# Reading a minibinder's interface with the toxin RelE

A greasy leucine sits between two glutamates on a helix of our target, the addiction module toxin RelE from Rhodospirillales. That helix and the target's first strand make up much of the site facing a 71-residue minibinder.

Target sequence: MQVVATRRYDRQARKLLTAEERARAELEIAAAPEAWPVIPGTGGARKARAGRGGRGKSGGARIIYFAMTARGLLILLYAYAKGKKENLSDAEKKELREIVKAIQAQG

Starting binder: DFNRAYLFEADLEVDGKIFRAYIAVVDMIIYIHYVRDGKIVEKLFKSVKDIKEKGFRLHNLRIIGRPIIDL

A model of the two together, with the target as the first chain:
Amino acid sequence: MQVVATRRYDRQARKLLTAEERARAELEIAAAPEAWPVIPGTGGARKARAGRGGRGKSGGARIIYFAMTARGLLILLYAYAKGKKENLSDAEKKELREIVKAIQAQG
Amino acid sequence: DFNRAYLFEADLEVDGKIFRAYIAVVDMIIYIHYVRDGKIVEKLFKSVKDIKEKGFRLHNLRIIGRPIIDL
């Protein structure tokens, strides 16, 4: 499984998570990339929960990613704090659909 | 960058079984994640020696990277 990050994810994760929190979240996603639910309307992007600041998964961060398990590829797209954002906007979902489509077309 | 962990993939041998495992090293701690009986298992080790002493073996260790891409 190759793991890649968008520049946006890298900046967001650096601000939001310690190196330990980021590593553990990314390991969990890589070990079971289809364990987290698909976000409707995104063409297959998923939302994982990650622990932050000792809060456990319920009180922490969200990581948006796209997994192409048949191609062995995991793309980390966004990271944000639970309290800052409940759900992605329609504009953000449209952006994700375009990103997912572009990633699939490269294959 | 201090917020980047090195990520690895390996075949983990434990209890006579082989699991696909994902490994990170952060602040001198080795984190290993694998799926066993439908559940994610996390194990922490202080060193490679500690892994072996606890009955785990890593095979085919590969860096899986985390390159940054623009989309």

Every structure and binding outcome here is a computed prediction, with no affinity experiment behind it. Each trial makes one change to the reference, the best design so far.

## Trial 1: R66P

Q: The binder's loop residue R66 forms a salt bridge with target E26 but lies near the like-charged R22. Does R66P strengthen the hold on the target?

A: Yes, predicted binding strengthens. Proline gives up the salt bridge and rests against target V3 and V4. Escaping the repulsion and stiffening the loop may outweigh that loss. R66P joins the reference.

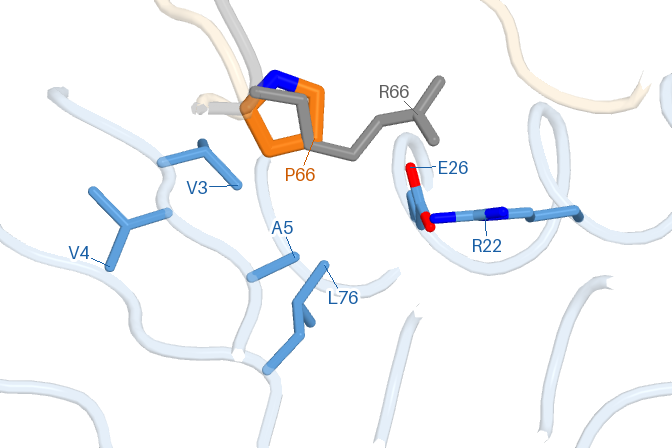
R66P near target V3, V4, A5, R22 and E26, with the old side chain gray, the new one orange and target residues blue. Dashes in these pictures mark polar contacts in a single prediction; only those that persist from model to model count as bonds in the text.

## Trial 2: G65A

Q: Binder G65, in a strand, only grazes target V3. Will the target be bound less tightly after G65A?

A: Yes, less tightly in the model. Alanine also just grazes V3, and binder R4 gains a salt bridge with target E26, so the contacts do not explain the drop. Perhaps the backbone needs glycine's freedom. G65 stays.

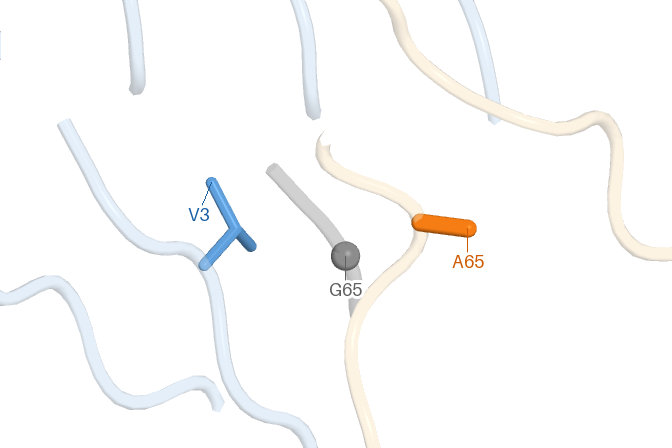
G65A beside target V3.

## Trial 3: Y6A

Q: Binder Y6 lies in a loop and makes no lasting contact with the target. If we make Y6A, do we lose affinity?

A: No, we are predicted to gain it. Alanine makes no lasting contact either, so any benefit is presumably indirect, perhaps in how the loop settles. Y6A is carried forward.

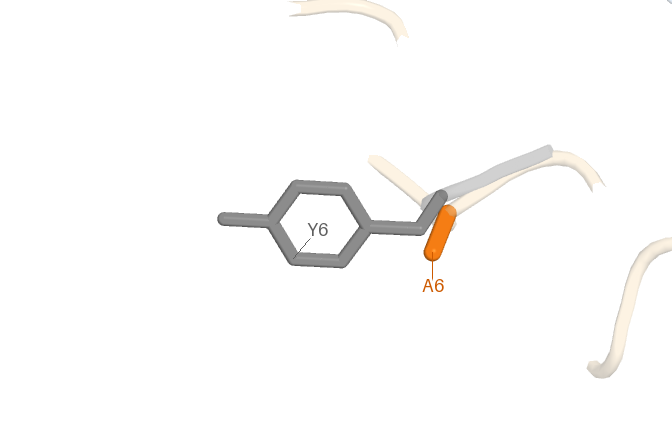
Y6A, with no target residue close enough to draw.

## Trial 4: I64L

Q: The binder's strand residue I64 leans on target M1 and V3 and hydrogen-bonds to V3, backbone to backbone. Does I64L tighten the hold?

A: No, computed binding gets weaker. Leucine still touches V3 but loses M1 and the backbone bond, and binder L7 loses V3. Isoleucine branches close to the backbone, which suits strands and may keep this one aligned. We keep I64.

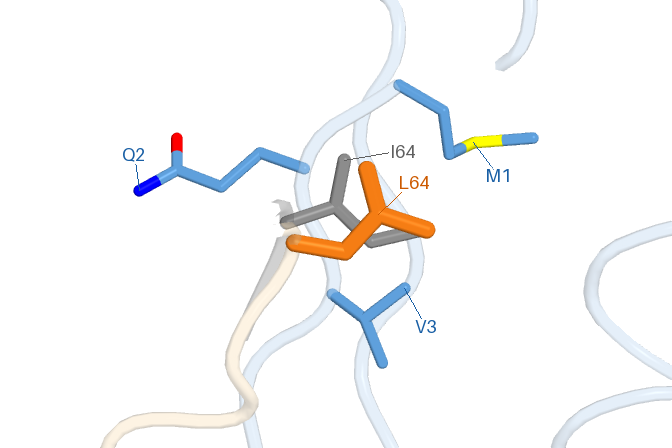
I64L with target M1, Q2 and V3.

## Trial 5: I69L

Q: In the binder's last strand, I69 touches target V4 and pairs its backbone with A5 and R7. Will binding be looser after I69L?

A: Yes, it is predicted to be looser. Leucine keeps the same contacts, so they offer no explanation, though its lower preference for strands could matter. I69 remains.

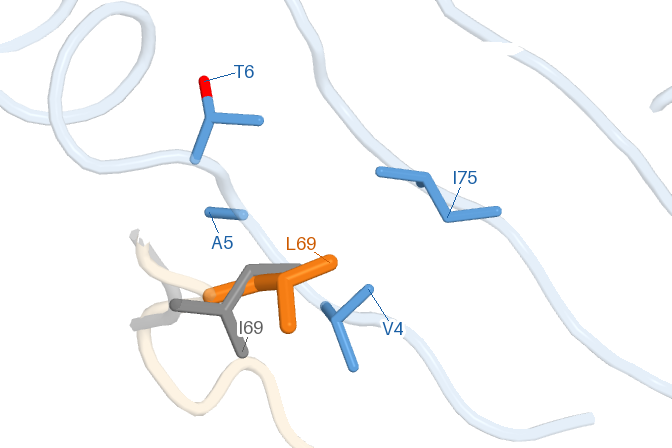
I69L near target V4, A5, T6 and I75.

## Trial 6: Y31N

Q: From a binder strand, Y31 hydrogen-bonds to target E20 and lies against E20 and R24. Does Y31N cost us affinity?

A: Yes, predicted affinity falls. Asparagine finds no stable partner on the target, and the binder docks differently. It is probably too short to replace a ring that covers these long side chains while delivering a hydroxyl to the glutamate. Y31 stays.

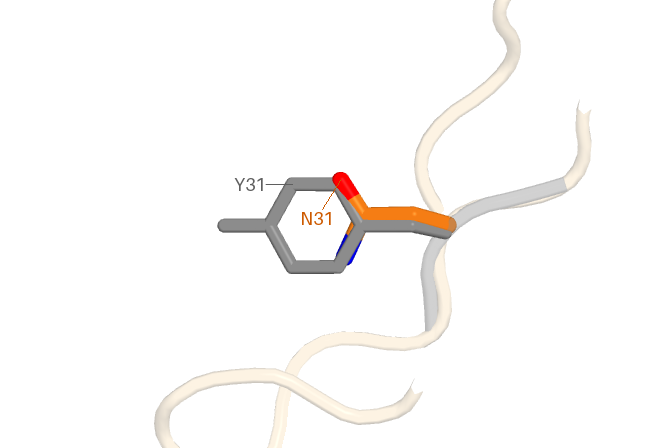
Y31N, with the old binder overlaid on the new pose and no target residue near enough to draw.

## Trial 7: R4D

Q: In the reference, the binder's loop residue R4 lies against target R22. Does R4D strengthen binding?

A: No, modelled binding weakens. Despite its opposite charge, aspartate does not engage R22 or any other target residue. The binder shifts: its F8 meets target A23, E26 and L27, while its L7 loses E26 and L27 and its N3 loses R14. Arginine's reach may matter more than a simple charge match. R4 is retained.

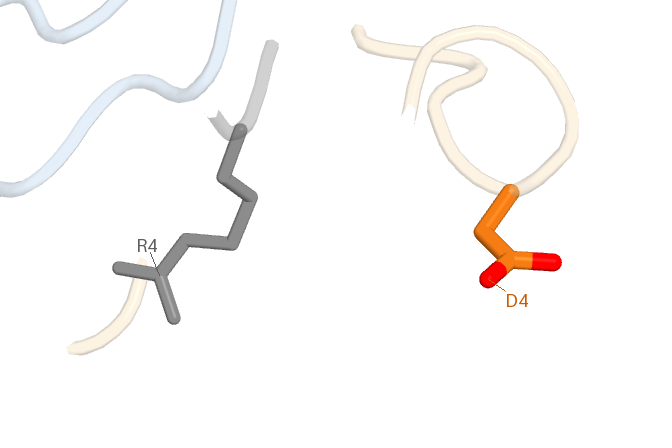
R4D, with the old binder overlaid on the new pose and no target residue near enough to draw.

## Trial 8: Y22L

Q: The binder's strand residue Y22 covers target M1, A30 and A31. Will the target be held less tightly after Y22L?

A: Yes, less tightly by prediction. Leucine keeps the alanines but misses M1, and new hydrogen bonds from binder R20 to the backbone of target A30 and A31 do not compensate. The ring seems better sized to span from helix to chain terminus. We keep Y22.

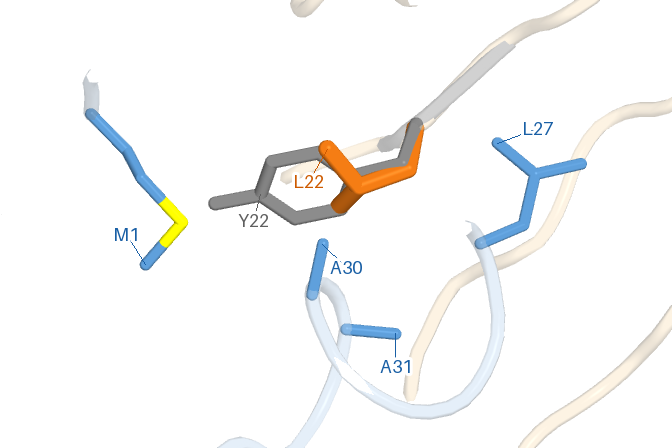
Y22L among target M1, L27, A30 and A31.

## Trial 9: P66W

Q: Binder P66 now nestles against target V3, V4 and A5. If we make P66W, do we lose affinity?

A: Yes, computed affinity falls. Tryptophan only skims target Q2 and V3, binder L7 loses target E26, and binder D1 comes near the like-charged target D10. Since proline also outdoes arginine, this spot appears to prefer a compact, rigid residue. P66 stays.

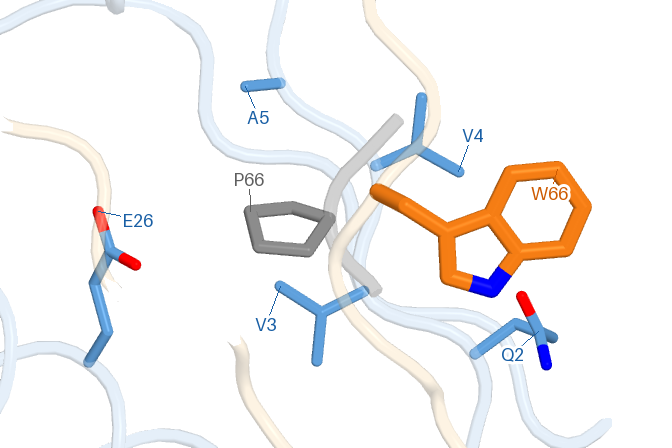
P66W near target Q2, V3, V4, A5 and E26.

## Trial 10: P67K

Q: Binder P67, in the last strand, touches target V4 and makes a backbone hydrogen bond with A5. Does P67K strengthen the hold?

A: Yes, predicted binding strengthens. Lysine's backbone pairs with target V3 as well as A5, and binder N3 gains a hydrogen bond to target R22, although positions 66 and 67 both lose contact with V4. Proline has no backbone NH to donate, so replacing it probably extends the strand pairing. P67K enters the reference.

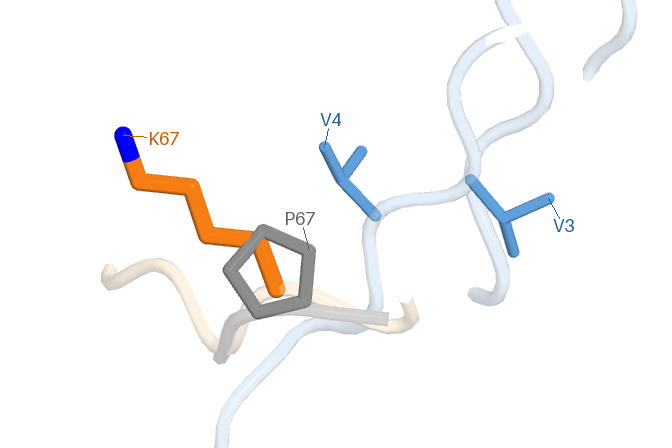
P67K beside target V3 and V4.

## Trial 11: L7P

Q: The binder's first strand sets L7 against target V3, E26 and L27. Will binding be looser after L7P?

A: Yes, far looser in the prediction. Proline merely brushes target M1, and the binder takes up another orientation. The change likely both removes a hydrophobic link between the target's strand and helix and disrupts the binder's own strand. L7 stays.

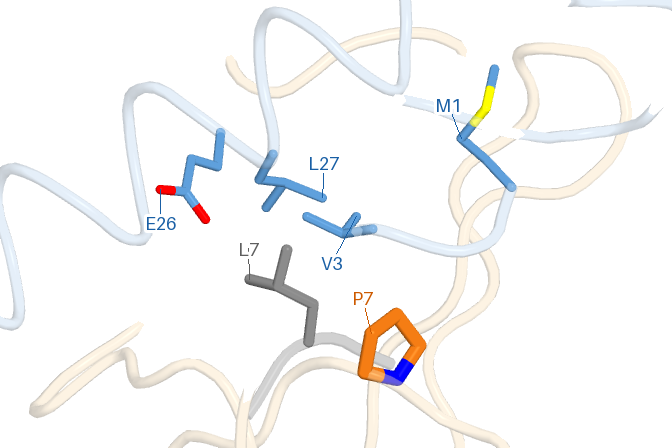
L7P with target M1, V3, E26 and L27.

## Trial 12: R4N

Q: Binder R4 now forms a salt bridge with target D10 and lies against R22, despite the positive charges of R22 and nearby R14. Do we lose affinity with R4N?

A: Yes, predicted affinity drops. The binder docks differently, with the backbone of N4 bonded to target M1 and Q2. Like aspartate, asparagine is short and lacks a positive charge, which suggests that arginine helps set the binder's position. We keep R4.

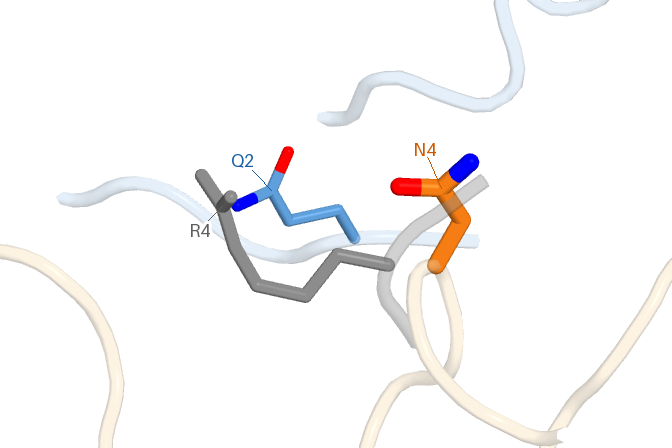
R4N near target Q2, with the old binder overlaid on the new pose.

## Trial 13: K67Q

Q: Binder K67 pairs its backbone with target V3 and A5. Does K67Q strengthen binding?

A: No, modelled binding stays roughly where it was. Glutamine makes the same backbone bonds, supporting the idea that this position needs an NH more than a charge. The reference keeps K67.

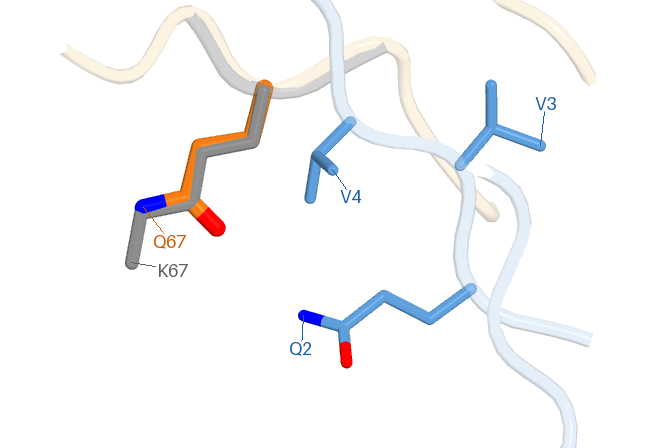
K67Q beside target Q2, V3 and V4.

## Trial 14: V26Q

Q: The binder's strand residue V26 rests on target A19 and E20. Will the target be bound less tightly after V26Q?

A: Yes, less tightly in the model. The binder settles into another arrangement, where glutamine scarcely reaches target M1. A longer, polar side chain probably fits poorly where valine sits close against the helix. V26 remains.

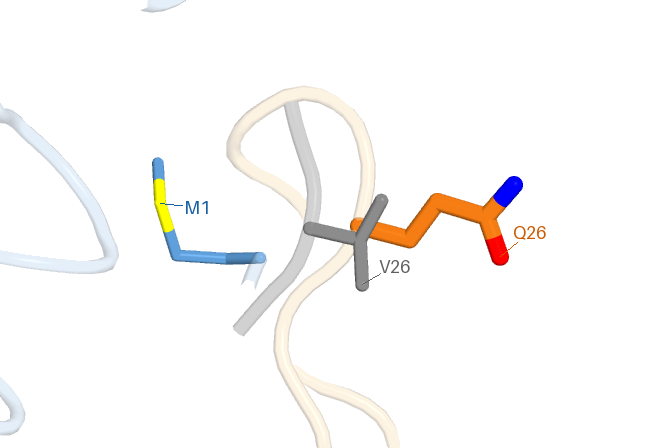
V26Q near target M1, with the old binder overlaid on the new pose.

## Trial 15: L71I

Q: The binder's final residue, L71, touches target T6. If we make L71I, do we lose affinity?

A: No, predicted affinity is about the same. Isoleucine keeps T6 and adds target I99 without clear benefit, so this chain end seems to accept either hydrophobic shape. L71 stays.

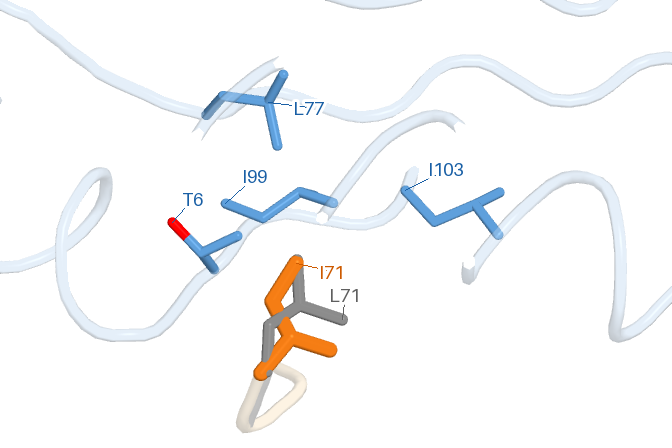
L71I near target T6, L77, I99 and I103.

## Trial 16: H33N

Q: From a binder strand, H33 lies against target L27 and E28. Does H33N strengthen the hold?

A: No, computed binding hardly moves. Asparagine keeps L27 and lets go of E28, suggesting that this contact with E28 contributes little. The reference keeps H33.

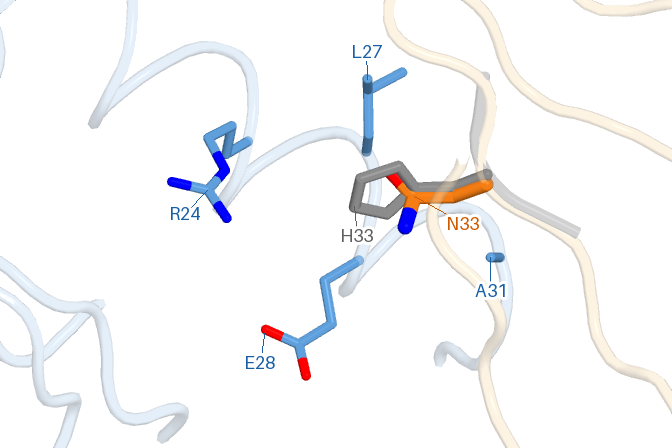
H33N near target R24, L27, E28 and A31.

## What this target wants

The best design carries Y6A/R66P/P67K. It is predicted to bind far better than the start, and its interface is modelled with confidence.

Final binder: DFNRAALFEADLEVDGKIFRAYIAVVDMIIYIHYVRDGKIVEKLFKSVKDIKEKGFRLHNLRIIGPKIIDL

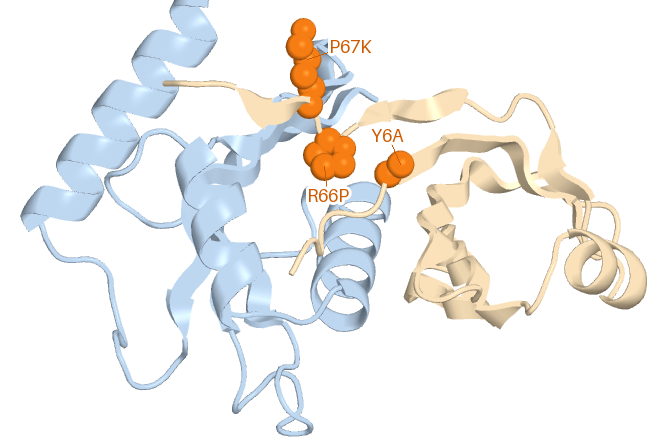
The final complex, with the target pale blue, the binder pale orange and the side chains changed from the start as orange spheres.

The predictions favor a binder that pairs its backbone with target V3, A5 and R7. On the binder, that means isoleucine at 64 and 69, glycine at 65, a compact proline at 66, and a residue with a backbone NH at 67.

Against the target's helix, they favor hydrophobic L7 beside L27, small V26 at A19 and E20, and tyrosines with enough reach: Y22 across M1, A30 and A31, and Y31 at E20 and R24. In the binder's opening loop, they prefer arginine at 4, near target D10, and alanine over tyrosine at 6. Binder positions 33 and 71 tolerate the similar residues tried.

The predictions argue against proline at binder strand positions 7 and 67, long or bulky side chains at 66, glutamine at 26, and shorter replacements for R4, Y22 or Y31. Even swapping isoleucine for leucine is disfavored where the strands pair.